Nanobody variants against the ferrous iron transporter FeoA-like domain-containing protein of a Thermoprotei archaeon

Target sequence: MPSLSVNNKVFRITEVRGGLSLLQKLIPFGIYPGAKIKVLSIGRKGVLIEVNNSIVFLDNKIFSKIYYRG

Starting nanobody, numbered sequentially along the chain: QVQLVESGGGLAKPGGSLRLSCVATGTTGRISDMGWYRQAPGKDRELVAEISDRGRTNYADSVKGRFTISRDDAKNAVYLQMSDLKSEDTAVYYCNIIEDFDIDGGEVGKVYWGQGTRVTVSS

Predicted complex (target, then binder):
Amino acid sequence: MPSLSVNNKVFRITEVRGGLSLLQKLIPFGIYPGAKIKVLSIGRKGVLIEVNNSIVFLDNKIFSKIYYRG
Amino acid sequence: QVQLVESGGGLAKPGGSLRLSCVATGTTGRISDMGWYRQAPGKDRELVAEISDRGRTNYADSVKGRFTISRDDAKNAVYLQMSDLKSEDTAVYYCNIIEDFDIDGGEVGKVYWGQGTRVTVSS
């Protein structure tokens, strides 16, 4: 598990870059424009987020494609 | 669709033993990590033990030497052998898994939790 740094701030995903193909693959994880996320932990290899009442790990490659605002 | 079913909880006396089981069904990706957490009344959920797909284990200091985690990948199951039970081990025990997916060469993992199984240790 990445180290935890609890942040209760809620963000909204504004864009998922990487084409429609990537977006379609991420939708089952609850990751799409408009989804609410909390960033629970930021580690060396990726991030742990809370989305759609689930906890999801995203490596740095995937997370770099996700844009969000507070 | 992914379901985790815990079993094996119950009442034990101090010094006794219990074996918890958790079986995952409905997974489509690889299960990388499996683990057990516990939550006593009025306390936060805490890690008890975890085991990686390569067999690396990690234990809370309070259970080292008394509890052993193991997994059976053919059954998608994780177990917690609890020995030398103490009253402070009384809690609801939750299993969890991490289901990993390769998405365009990147890794996405989804964390699932079981419903919990109650362990009570009383004199």

All structures and outcomes here are computed predictions, and none comes from a binding measurement.

1. G105N+G109I, in the binder's CDR3 loop, leaves predicted binding unchanged, so the starting design remains the incumbent. Binder G105 only grazes target D59 and K61, and asparagine grazes just K61. Position 109 keeps its backbone hydrogen bond to the backbone of target F57, a strand residue, and isoleucine adds side-chain packing against it. Binder K110 gains contact with target V56, while binder E107 loses F57. The additional packing brings no net benefit.

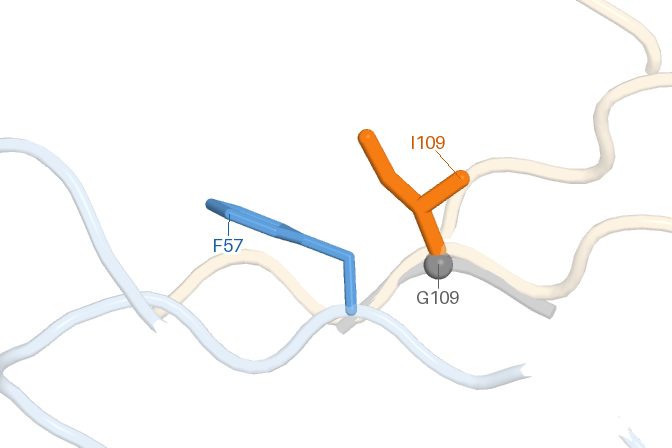
G109I beside target F57, with the old side chain gray, the new one orange and target residues blue. Each close-up shows one of several predicted models, with close polar atoms joined by dashes; some don't hold up in repeat predictions, and the text doesn't count them.

2. V108E is predicted to weaken binding severely and is dropped. In the incumbent, binder V108 nestles against target F29, L58 and I62, a hydrophobic patch where helices meet a strand. With glutamate, the binder cannot be placed reliably. The likely cause is the cost of taking a carboxylate out of water and setting it among nonpolar side chains.

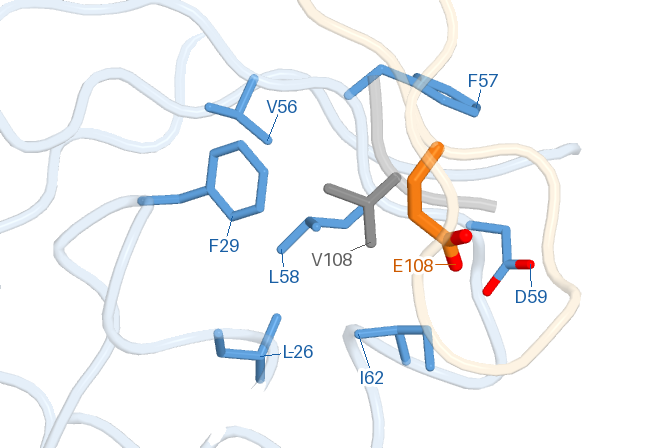
V108E with nearby target residues, including F29, L58 and I62.

3. With I103Y, predicted binding is much weaker, and the incumbent stays. Binder I103, also in CDR3, rests against the target's helical residues K25, F29 and I62, sharing the last two with binder V108. The tyrosine variant yields no dependable bound arrangement. A long aromatic side chain ending in a hydroxyl probably does not fit the space that isoleucine occupies.

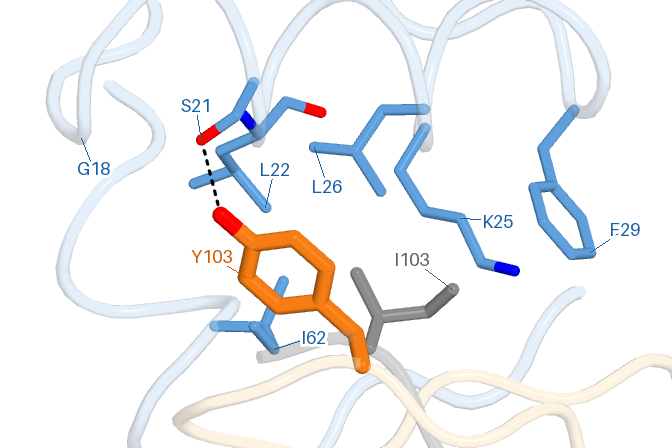
I103Y among target residues including L22, K25, L26, F29 and I62.

4. E107L+G109V is level with the incumbent by the score and is not kept. Leucine reproduces the contacts of binder E107: packing against target F57 and D59, and hydrogen bonds from its backbone to D59. Valine at 109 retains the backbone pairing with target F57 and adds packing there, while binder D104 settles against target K25. The hydrogen bonds survive because they use the binder's main chain, as is typical along a strand edge.

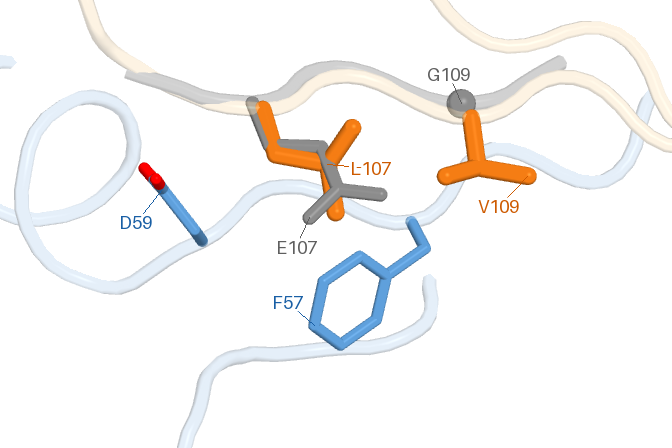
E107L+G109V alongside target F57 and D59.

5. E107I+G109S improves predicted binding and becomes the incumbent. Binder I107 preserves the hydrogen bonds and packing with target D59 but gives up contact with F57. Binder S109 lies against target F57 while keeping the backbone bond, and binder D104 gains packing with target K25. Removing a negative charge beside D59 could help, although variant 4 does that too without a gain. Serine may suit the space beside F57, but neither substitution can be credited alone.

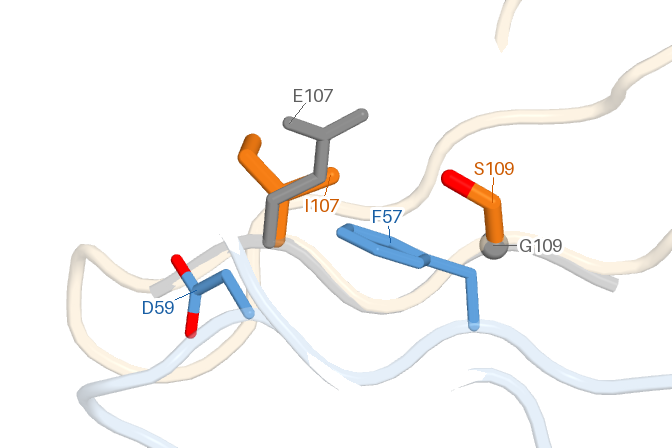
E107I+G109S next to target F57 and D59.

6. The predicted effect of G106K is neutral, and glycine stays. Binder G106 only brushes target D59, K61 and I62, whereas lysine makes fuller contact with all three. Its neighbors shift in response: binder I107 gains target F57 but loses its packing and a hydrogen bond with D59, and binder D104 no longer packs against target K25. The gains and losses plausibly cancel.

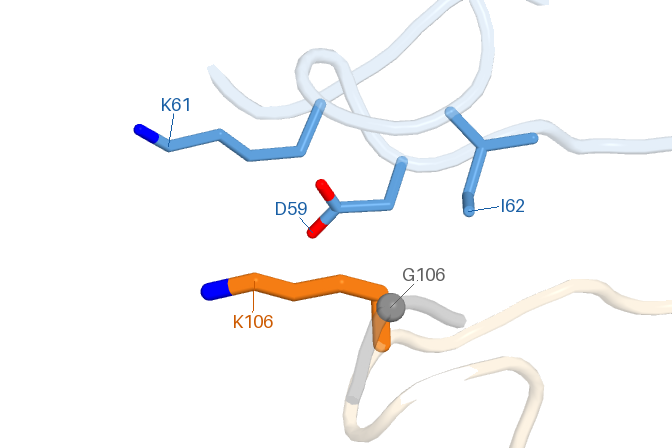
G106K with target D59, K61 and I62.

7. S109F is inferior by the score and is set aside. Like serine, phenylalanine pairs with the backbone of target F57 and leans against that residue, but binder V108 loses contact with target I62. The bulky ring may displace the loop enough to loosen its hold on the hydrophobic patch.

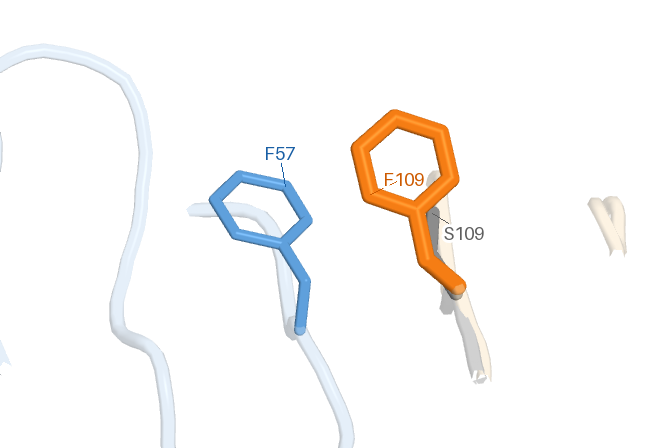
S109F beside target F57.

8. For G106T+K110R, predicted binding is reduced, so the incumbent stands. Binder T106 sits against target D59 and K61. R110 keeps the lysine's contact with target F29 and adds a hydrogen bond to the backbone of target P28. However, binder I107 loses its packing and a hydrogen bond with D59, and binder V108 loses target I62. Variant 6 tolerates the same losses at D59, which makes I62 the more suggestive change. Which substitution is responsible is unresolved.

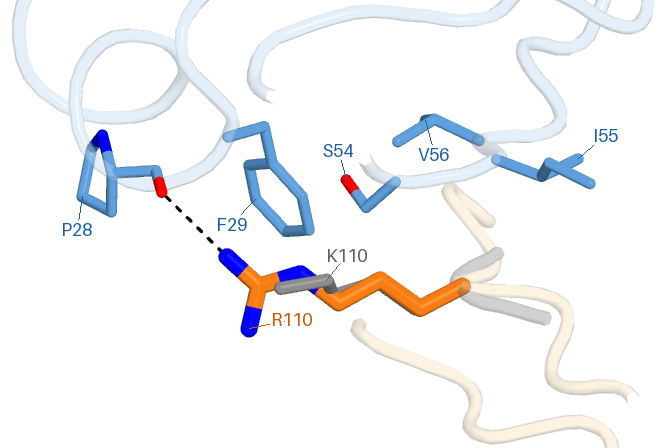
K110R with target P28, F29, S54, I55 and V56.

9. S109T has a strongly negative predicted effect and is discarded. Threonine adds only a methyl group to the binder's serine, and both the backbone bond and the packing with target F57 persist. The contacts do not explain the drop, and bulk alone cannot, since the larger phenylalanine costs less.

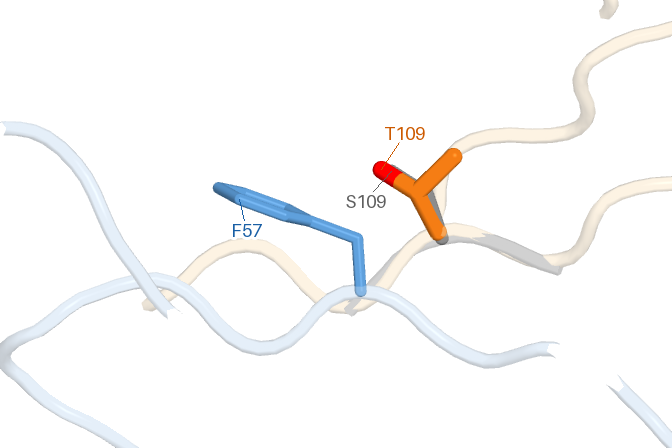
S109T against target F57.

10. Predicted binding is unchanged by I107N, and isoleucine is retained. Asparagine at this binder position makes the same backbone hydrogen bonds and packing with target D59. Since a polar side chain serves as well as a hydrophobic one, position 107 appears to contribute mainly through its backbone. The gain in variant 5 therefore seems not to require isoleucine specifically.

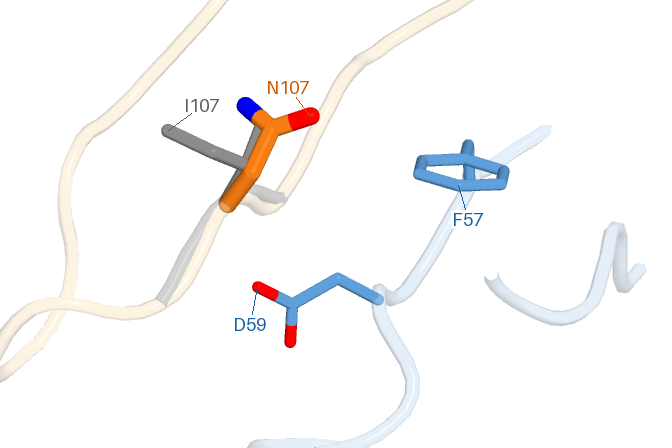
I107N near target F57 and D59.

11. V111I is predicted to strengthen binding and is carried forward as the incumbent. Both valine and isoleucine at this binder position pair with the backbone of target I55 and pack against that strand residue. No new partner appears, so the reason is uncertain. Isoleucine keeps the beta-branching that suits an extended chain, and its extra carbon may cover the hydrophobic surface more fully.

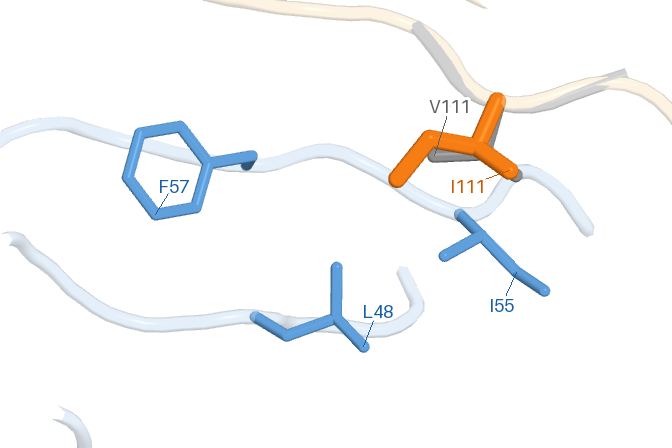
V111I with target L48, I55 and F57.

12. I103V neither strengthens nor weakens predicted binding and is not adopted. The binder's valine still reaches target K25, F29 and I62, and neighboring binder D104 picks up target L22. Together with variant 3, this suggests a site that accepts a slightly smaller aliphatic side chain but has no room for tyrosine.

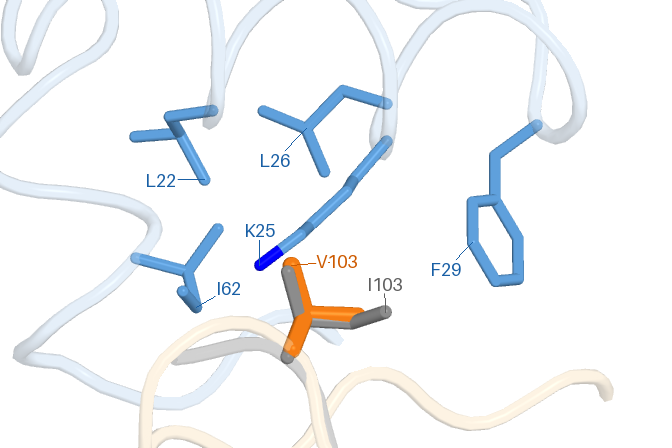
I103V among target L22, K25, L26, F29 and I62.

13. With S109I, predicted binding is weaker, and serine stays. Isoleucine maintains the backbone bond and packing with target F57, and binder K110 gains target V56, as in variant 1. There, isoleucine replaces glycine alongside another substitution and the result is neutral; here it replaces serine in an improved design. Serine now outperforms every replacement tried for it, though the contacts do not show why.

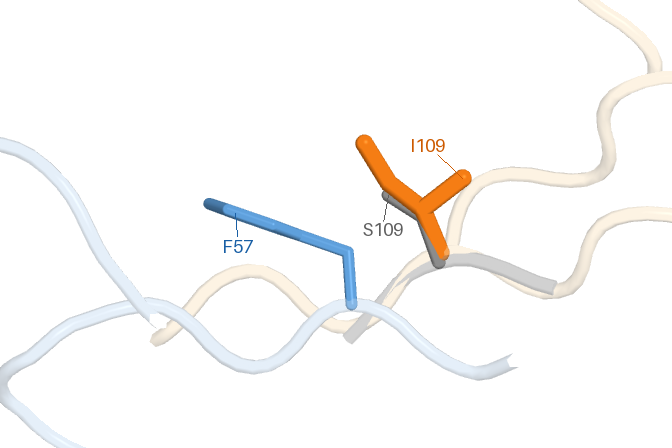
S109I next to target F57.

14. E99D+F101Y reduces predicted binding, leaving the incumbent in place. Binder position 99, in CDR3, has no lasting target contact as either acid. Y101 rests against target F29 as phenylalanine does, but binder I103 loses its own contact with F29. The added hydroxyl may disturb this nonpolar cluster, or the shorter acid may alter the loop indirectly. This variant cannot separate the two.

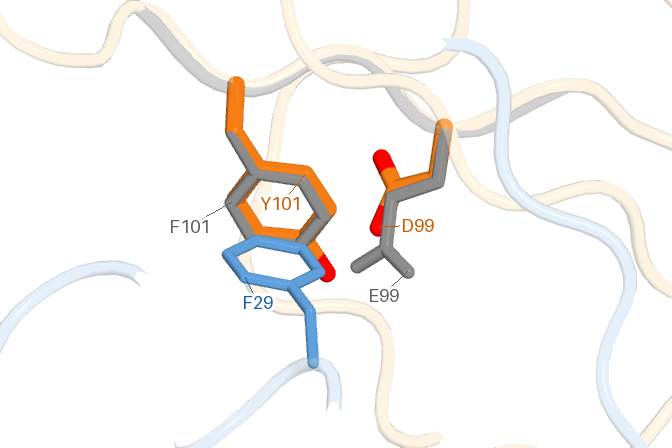
E99D+F101Y shown with target F29.

15. The predicted effect of F101R is negative, and the substitution is not kept. Arginine still contacts target F29, and binder K110 gains target V56. A flexible, charged side chain is probably a poorer partner for the F29 ring than phenylalanine, and the extra contact does not compensate.

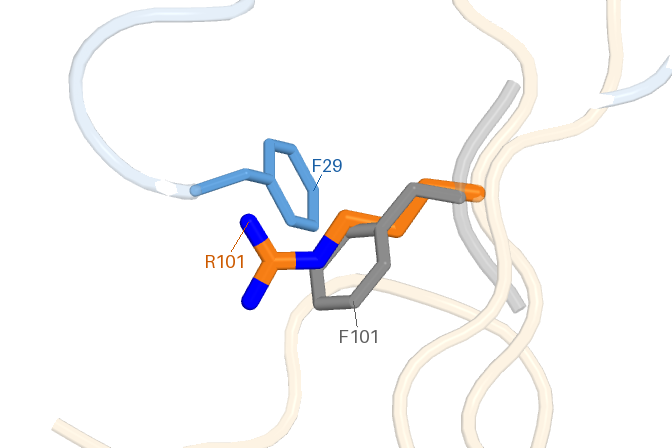
F101R beside target F29.

16. D104F leaves predicted binding about the same, so the incumbent holds. Binder D104 packs against target K25, forms a salt bridge with it, and hydrogen-bonds through its backbone to target K61. Phenylalanine gives up both polar interactions and instead lies across target S21, L22 and K25, while binder I103 loses target F29. The new packing apparently offsets these losses, so the salt bridge is replaceable in this model.

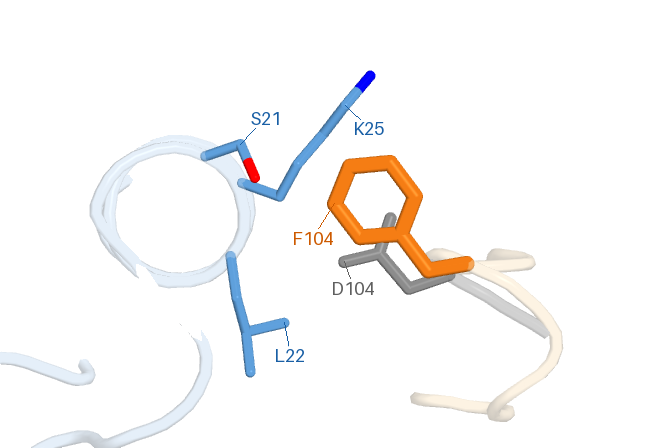
D104F with target S21, L22 and K25.

The best design overall is variant 11, which carries E107I+G109S+V111I. Its predicted binding is stronger than that of the starting nanobody, and its interface is modelled with moderate confidence.

Final sequence: QVQLVESGGGLAKPGGSLRLSCVATGTTGRISDMGWYRQAPGKDRELVAEISDRGRTNYADSVKGRFTISRDDAKNAVYLQMSDLKSEDTAVYYCNIIEDFDIDGGIVSKIYWGQGTRVTVSS

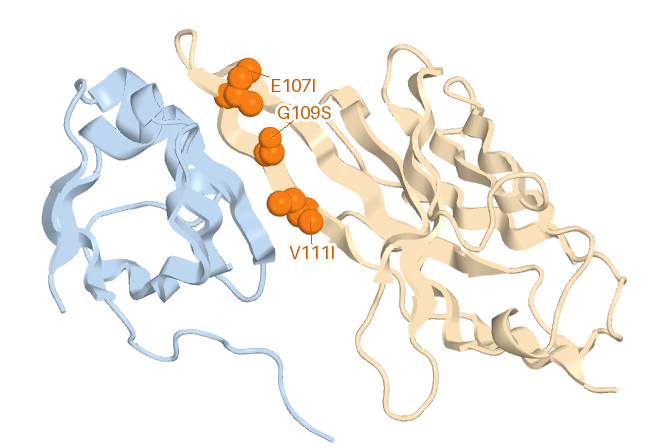
The final complex, with the target pale blue, the binder pale orange and the side chains that differ from the start as orange spheres.

The predictions favor a CDR3 loop that does two things on this target. First, it covers the hydrophobic patch around target F29, L58 and I62. This calls for compact aliphatic side chains, valine at binder 108 and isoleucine or valine at 103, with phenylalanine at 101 against F29. Glutamate at 108 and tyrosine at 103 are especially costly, and arginine at 101 is also disfavored.

Second, the loop runs along the target's strand, with binder 107, 109 and 111 pairing through their backbones with target D59, F57 and I55. Position 107 accepts isoleucine or asparagine, and 111 prefers isoleucine to valine. Position 109 does best with small serine; phenylalanine, isoleucine and above all threonine are to be avoided there.

Elsewhere there is more latitude: binder 104 can meet target K25 with either a salt bridge or aromatic packing, and 106 tolerates lysine. Extra contacts at these positions bring no predicted gain, so the predictions favor preserving the hydrophobic fit and the strand pairing over adding bulk.